# Side-chain changes in a minibinder against a YigZ family protein

The starting design was a helical minibinder modelled against a YigZ family protein from a Myxococcales bacterium. All structures were predictions, and effects on binding were judged from those computed complexes rather than measured.

Target sequence: MAEIVTVAARSRHEIDKIKGSRFFATVAPAATVDDALALVASLRAEFPDATHHCWAWRGRGRDHYRYSDDGEPSGSAGRPILGAVDGRELADVAVVVTRYYGGTKLGTGGLARAYRLCAVETLARVELVRARTTTEVVLRFDYERSGAVQGVLAAHRLEPIASEYGARVELRVAVPDEELTRFAAALRERTAGQVTVEEARR

Starting binder: VWVDLRGRSNLSRRERRRVLRLKRRALRLVKQGDLEAAIRLVEQQPRNPEVDELLHMLQAAAEHGIPDSAVAAKINFQIGQSERRL

Backbone model:
């Protein structure tokens, strides 16, 4: 997967009441499930009196997802929310739908439609961005090679995300997957092969 | 120890100007052969990712005997990057 579509920033939207119940969704970029869990926790703190905070997270890849019905009937909330995210082909996104019960039951089908609708309408209003999938690499080289290495980084519009200075320089860089081969080749050419490039585990 | 550089995007314009002036001062000291003075100068500054990186590099250079010319070249390149961020 060389490129994904995600949301640009956190946003919130409330739909019209459904049988007296209020539903609003909060959408945010979430690279990991922990990002999604943090969002949920923040909403529980912000809206402690809400009846439910149902949610879904979609990461990168078909098996990277999580969802919660948060006390709603099984399958009536989290999966509909995830479906809205997947209908837009988004990744690295969390959606939390907060409900205030309004005294009239909606039934399982009605709940599923309400949660999907809230997520769909909120996602329709957010700014989307394209993001490239990346591989983290560690570059190791002598101090004298710094100019050449930085020149290649600049040409690829990359900046190191971490550094370690010892007898040699070590830089950690997140390189878009589709550029990795070209980036490594450029480093070899500019440094006469005097840089090592190794994948780092995230 | 790895210095995390991701916070660089959060520096204010005032902080970026201060870092740029700091790098220029450190470069002059390194070119004069006074790496220890450069370290002392940078150690006295409020910390952020750019200051942390500069300090860590200068300390490593002193520990490992990195030639002043190689250190100076690295700082000079970082100055160019800092100027672009302003």
């Amino acid at each position: 997967m060389a490129e994904i579509v995600t949301v640009a920033a956190r946003s919130r939207h409330e739909i019209d009441k459904i049988k007296g119940s209020r539903f609003f969704a909060t959408v945010a970029p979430a690279a990991t499930v922990d990002d999604a869990l943090a969002l949920v926790a923040s909403l529980r703190a912000e809206f402690p009196d809400a009846t439910h905070h149902c949610w879904a997270w979609r990461g990168r890849g078909r098996d990277h997802y999580r969802y919660s019905d948060d006390g709603e009937p099984s399958g009536s909330a989290g999966r509909p929310i995830l479906g809205a995210v997947d209908g837009r082909e988004l990744a690295d996104v969390a959606v939390v739908v907060t409900r205030y019960y309004g005294g009239t039951k909606l039934g399982t089908g009605g709940l599923a439609r309400a949660y999907r609708l809230c997520a769909v309408e909120t996602l329709a209003r957010v700014e989307l961005v394209r993001a490239r999938t990346t591989t983290e690499v560690v570059l190791r080289f002598d101090y004298e090679r710094s100019g050449a290495v930085q020149g290649v980084l600049a040409a690829h519009r990359l900046e190191p995300i971490a550094s370690e200075y010892g007898a040699r320089v070590e830089l950690r860089v997140a390189v878009p997957d589709e550029e990795l081969t070209r980036f490594a080749a450029a480093l070899r050419e500019r440094t006469a092969g005097q840089v090592t490039v190794e994948e780092a585990r995230r | 120890v790895w210095v995390d550089l991701r916070g660089r995007s959060n520096l204010s314009r005032r902080e970026r100007r201060r870092v740029l002036r700091l790098k220029r001062r450190a470069l002059r000291l390194v070119k004069q052969g006074d790496l220890e003075a450069a370290i002392r100068l940078v150690e006295q500054q409020p910390r952020n990712p750019e200051v942390d990186e500069l300090l860590h590099m200068l300390q490593a250079a002193a520990e490992h005997g990195i030639p002043d010319s190689a250190v100076a070249a690295k700082i000079n390149f970082q100055i160019g990057q800092s100027e672009r961020r302003l």

The binder's N-terminus lay along an exposed target strand, with Val3 and Leu5 making backbone hydrogen bonds to target Ser163 and Ile161. Binder helix 4 covered target Tyr165 and the following loop, while helix 5 ran beside the target helix bearing Glu144, Ser146 and Gln150.

Each variant was compared with the reference, meaning the best design up to that point. All changes were in the binder.

## A60F

A60F was computed to be strongly unfavorable. Ala60, in helix 4, had rested against target Tyr165 and Gly166, whereas the phenylalanine variant could not be placed on the target with confidence. A spot this near the target backbone probably had room for a methyl group but not a ring.

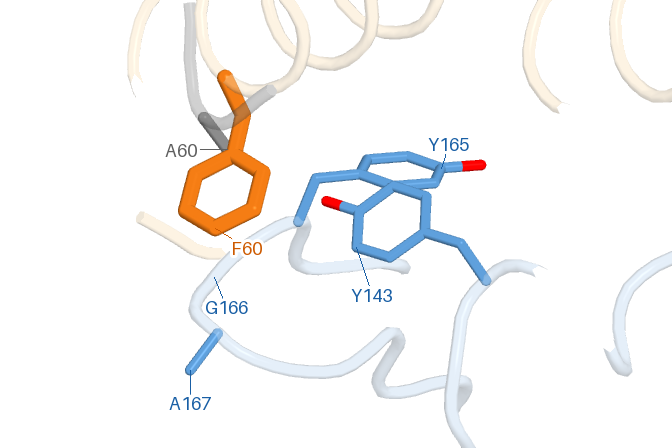
A60F near target Tyr143, Tyr165, Gly166 and Ala167, with the old side chain gray, the new one orange and target residues blue. Throughout, dashed lines are the polar contacts of just the one model drawn; the discussion ignores those that don't recur across predictions.

## P67S + G80A

Together, P67S + G80A were computed to be favorable and entered the reference. Loop position 67 only grazed target Glu144 as either proline or serine, and position 80 in helix 5 made no consistent target contact before or after. The contacts therefore did not explain the gain. Serine can free a loop and alanine favors a helix more than glycine does, but neither change could be credited alone.

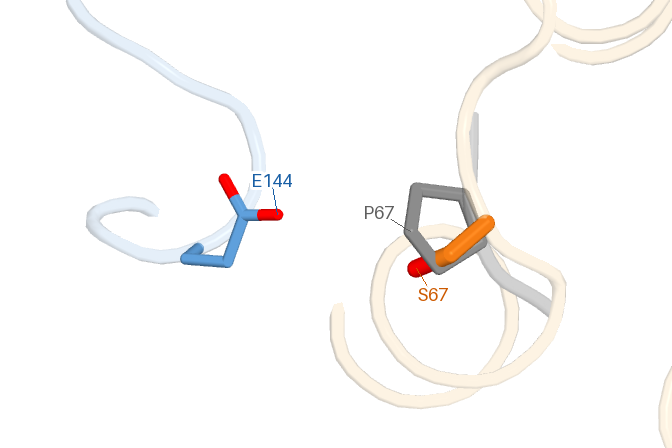
P67S beside target Glu144.

## D4M

The effect of D4M was computed to be unfavorable. Asp4, in the N-terminal loop, had brushed target Ile161 and Ala162. Methionine kept no stable contact, and the binder sat differently. Such a marginal contact hardly explained the shift, although the carboxylate may have helped organize this segment.

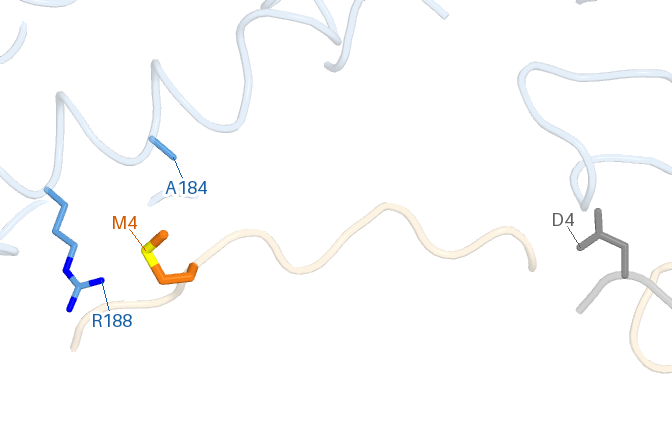
D4M with target Ala184 and Arg188, the old binder overlaid on the new pose.

## V1N + R85E

V1N + R85E was computed to be an unfavorable pairing. The binder repositioned, and its first residue exchanged a backbone hydrogen bond to target Glu164 for packing against Thr196. At the end of helix 5, Glu85 lost the salt bridge that arginine had made with target Glu159. Repulsion between the acids was plausible, but could not be separated from the effect of V1N.

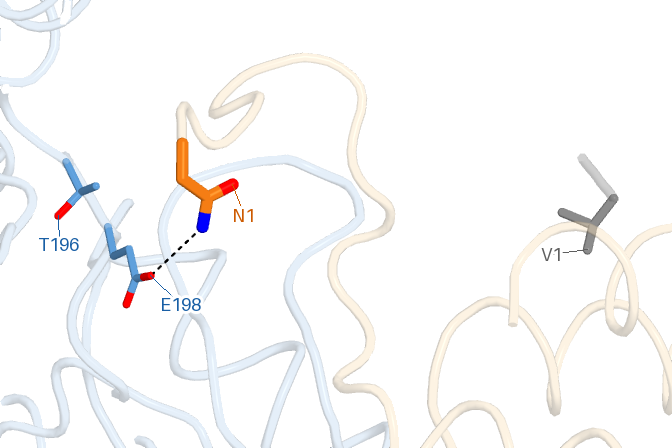
V1N with target Thr196 and Glu198, the old binder overlaid on the new pose.

## A70G

Removing a methyl group with A70G was computed to be favorable, and this variant became the reference. Ala70 in helix 5 had packed against target Glu144, while glycine only skimmed Tyr143 and Glu144. New contacts appeared elsewhere: binder Glu53 and Ser67 hydrogen-bonded to target Ser163 and Glu144, respectively, and binder Met57 reached target Tyr143. The smaller residue apparently let the surrounding surfaces settle together.

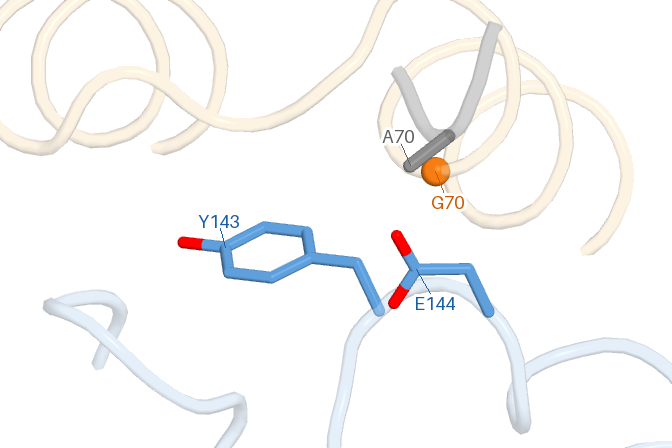
A70G next to target Tyr143 and Glu144.

## A73L

For A73L, the outcome was computed to be highly unfavorable. Ala73 in helix 5 had lightly touched target Tyr143, Glu144 and Ser146. With leucine, the binder adopted another pose and this position no longer held the target. The light contact probably marked a narrow gap that a branched side chain could not enter.

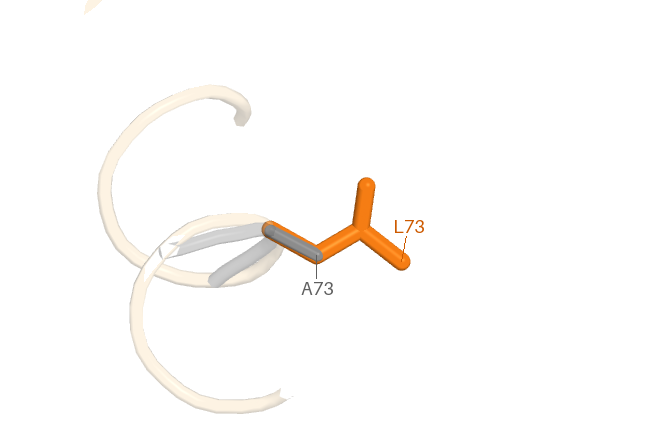
A73L, with the old binder overlaid on the new pose and no target residue near enough to draw.

## F77Y

F77Y, which added only a hydroxyl, was computed to be strongly unfavorable. In the reference, Phe77 of helix 5 nestled among target Ser146, Val149, Gln150, Leu153, Pro160 and Leu171. Tyrosine maintained none of this. Binder Lys74 also lost target Val169, and binder Gln81 and Arg84 lost hydrogen bonds to target Gln150 and the Leu158 backbone. This largely nonpolar pocket likely offered the hydroxyl neither space nor a partner.

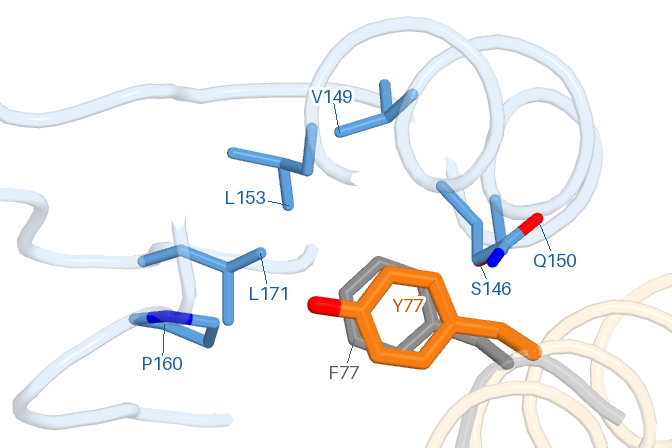
F77Y among target Ser146, Val149, Gln150, Leu153, Pro160 and Leu171.

## K74H

K74H was computed to be favorable and was carried forward. Lys74 in helix 5 had packed against target Tyr143, Ser146, Tyr165 and Val169, hydrogen-bonding to Tyr165. Histidine preserved all of this and added a hydrogen bond to Ser146. Its compact polar ring may have suited these aromatic and hydroxyl-bearing neighbors while avoiding the cost of partly burying lysine's charge.

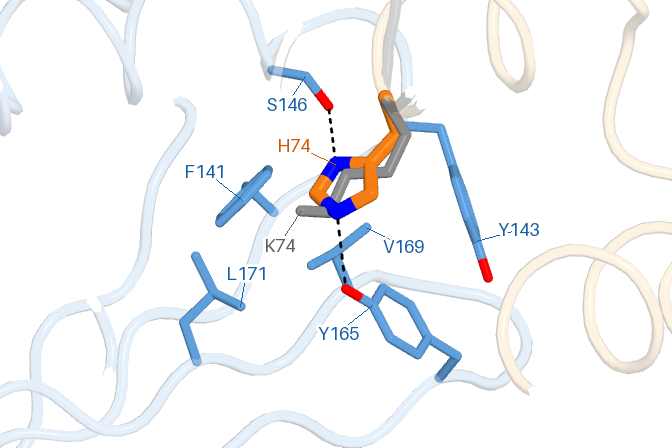
K74H among target Phe141, Tyr143, Ser146, Tyr165, Val169 and Leu171.

## R6L

R6L was computed to be neutral, so the reference stayed. Arginine and leucine both leaned on target Ile161 from helix 1, suggesting that this contact used the hydrocarbon part of the side chain and did not need a charge.

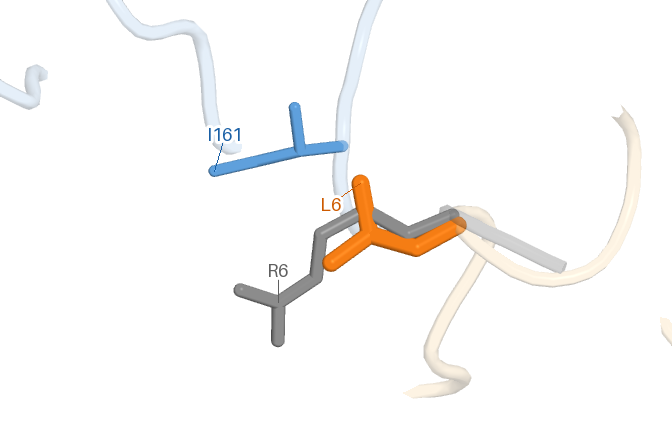
R6L against target Ile161.

## W2P

Replacing tryptophan in W2P was computed to make little difference. Trp2, in the N-terminal loop, had spread across target Val138, Ala162 through Glu164, and Glu170 through Arg172, with a hydrogen bond to Glu164. Proline retained only packing on Glu164, and binder Val1 lost its backbone bond to that residue. The contacts did not explain this tolerance, a reminder that a broad footprint need not be essential.

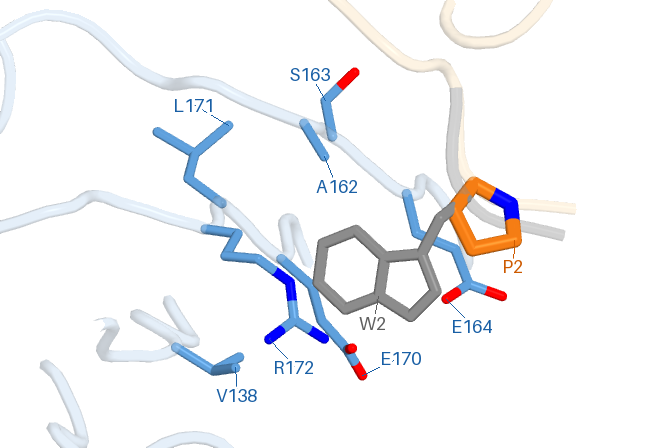
W2P over target Val138, Ala162, Ser163, Glu164, Glu170, Leu171 and Arg172.

## V1F + R85K

The combination V1F + R85K was computed to be neutral and was not retained. Phe1 kept the backbone hydrogen bond to target Glu164, and Lys85 kept the salt bridge to target Glu159. Binder His74 additionally reached target Phe141, without evident benefit. Both changes preserved the groups making the bonds, a main chain and a positive charge.

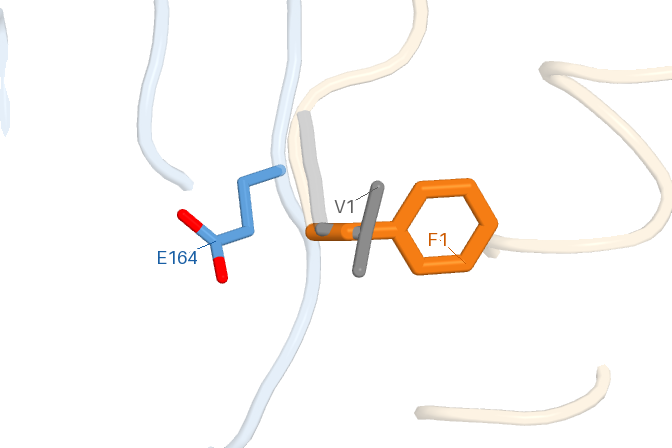
V1F beside target Glu164.

## R85L

R85L was computed to be neither favorable nor unfavorable. Leucine gave up the salt bridge and made only glancing contact with target Glu159. The ion pair thus seemed dispensable, perhaps because water competed for it at the helix end. Its loss alone was unlikely to explain the earlier V1N + R85E result.

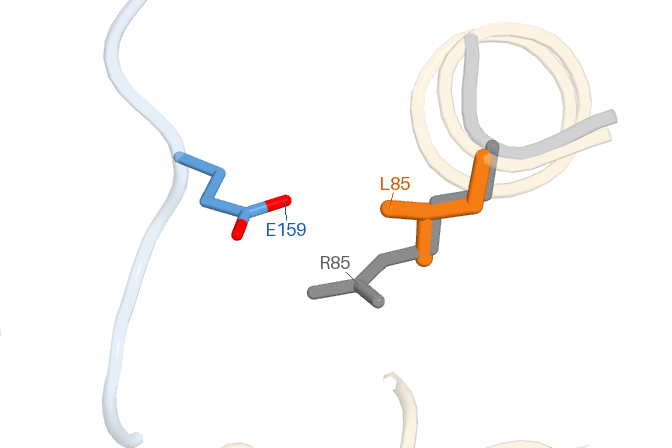
R85L near target Glu159.

## S67F

With S67F, the effect was again computed to be neutral. The loop serine's hydrogen bond to target Glu144 gave way to a faint touch from phenylalanine. That bond was therefore probably not the main source of the gain from A70G.

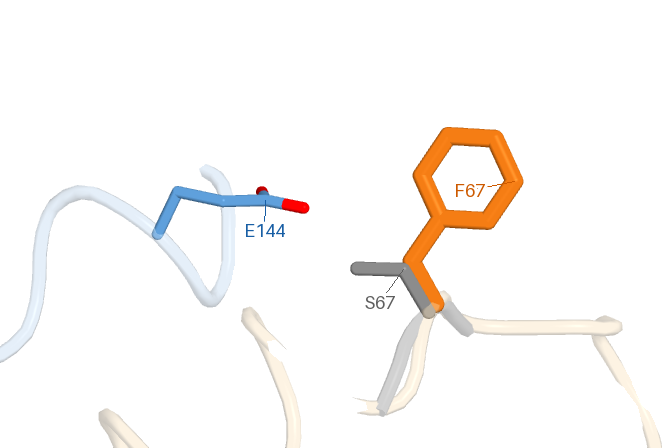
S67F near target Glu144.

## D4E

D4E was computed to leave binding essentially unchanged. Glutamate still grazed target Ile161, though no longer Ala162. Alongside D4M, this suggested that an acidic or polar residue suited position 4, with its length mattering little.

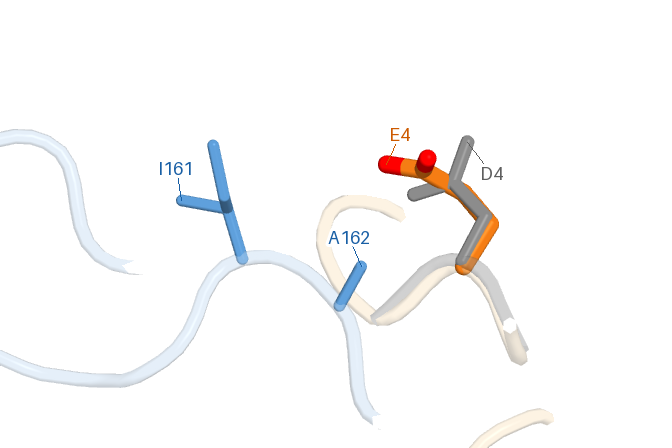
D4E beside target Ile161 and Ala162.

## L5K

Introducing a charge with L5K was computed to have no appreciable effect. Like leucine, lysine in helix 1 packed on target Pro160, Ile161 and Ala162 and kept the backbone hydrogen bond with Ile161. Its methylene chain could presumably supply the packing while its amine remained in water.

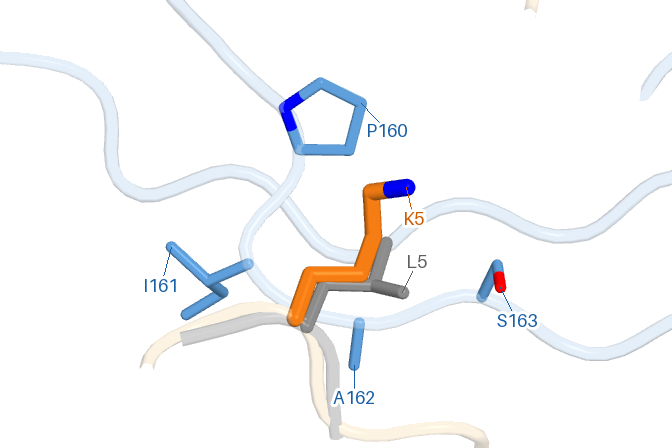
L5K along target Pro160, Ile161, Ala162 and Ser163.

## F77T

F77T was computed to be unfavorable. Of the pocket that phenylalanine had filled, threonine reached only target Ser146. Binder Ala80, which by then packed on target Gln150, lost that contact, and binder Arg84 lost its bond to the target Leu158 backbone. Threonine probably left the pocket underfilled. Together with the more damaging F77Y, this pointed to a need for both nonpolar character and a close fit.

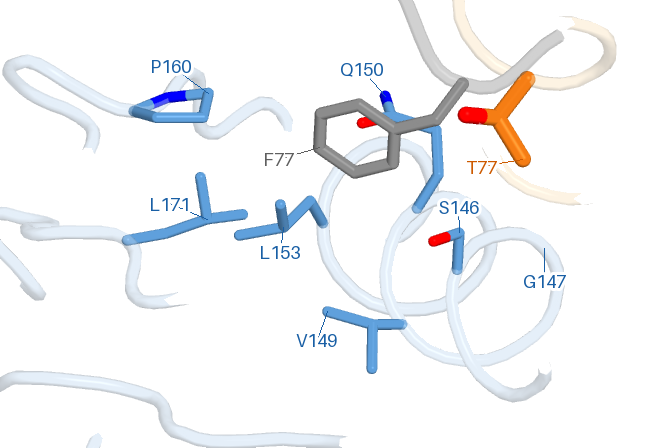
F77T among target Ser146, Gly147, Val149, Gln150, Leu153, Pro160 and Leu171.

## W2P + V3I

W2P + V3I was computed to be neutral and was not adopted. Proline again reduced the tryptophan's footprint to target Glu164, while Ile3 maintained the backbone pairing with target Ser163, and binder His74 gained contact with target Phe141. Since W2P alone had also been neutral, isoleucine apparently added little, as expected at a position that bound through its main chain.

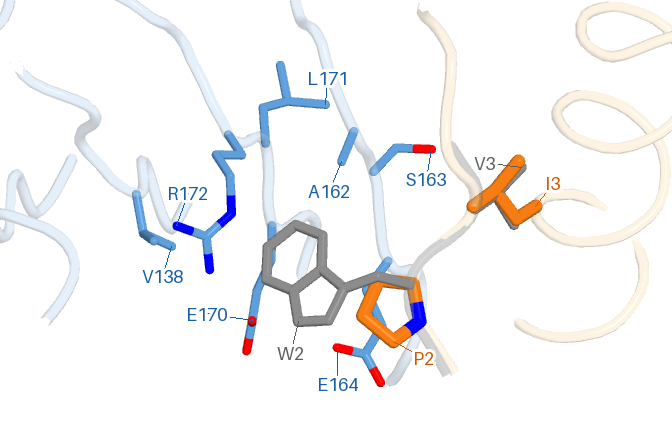
W2P + V3I with target Val138, Ala162, Ser163, Glu164, Glu170, Leu171 and Arg172.

## The final design

The best design carried P67S + A70G + K74H + G80A. Its interface was predicted with confidence, and the combined changes were computed to be strongly favorable relative to the start.

Final binder: VWVDLRGRSNLSRRERRRVLRLKRRALRLVKQGDLEAAIRLVEQQPRNPEVDELLHMLQAAAEHGISDSGVAAHINFQIAQSERRL

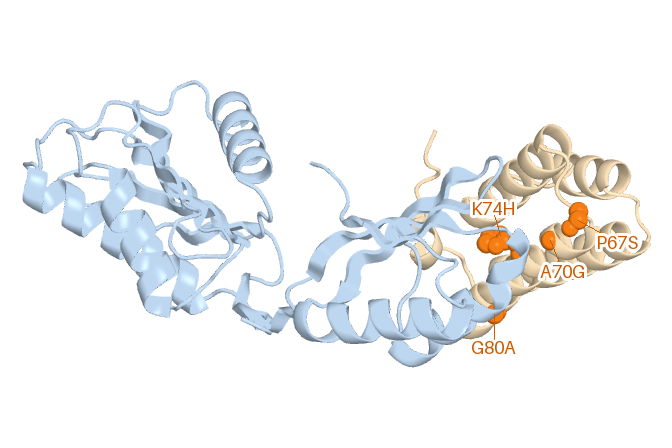
The final complex, with the target pale blue, the binder pale orange and side chains that differ from the start shown as orange spheres.

## What the target asks of a binder

The predictions favored a closely fitted helix 5. Binder position 77 did best with phenylalanine, filling the pocket around target Val149, Leu153, Pro160 and Leu171. Position 74 favored histidine, hydrogen-bonded to target Ser146 and Tyr165. Small residues suited the close approaches: glycine at binder position 70 and alanine at 60 and 73.

Along the target strand from Ile161 to Glu164, backbone pairing persisted through varied side chains, although binder position 4 fared better acidic than as methionine. Binder positions 2, 5, 6 and 67 were tolerant, and the salt bridge at 85 was optional. The predictions argued most strongly against bulk at 60 or 73 and tyrosine at 77, with a smaller penalty for shrinking 77 to threonine.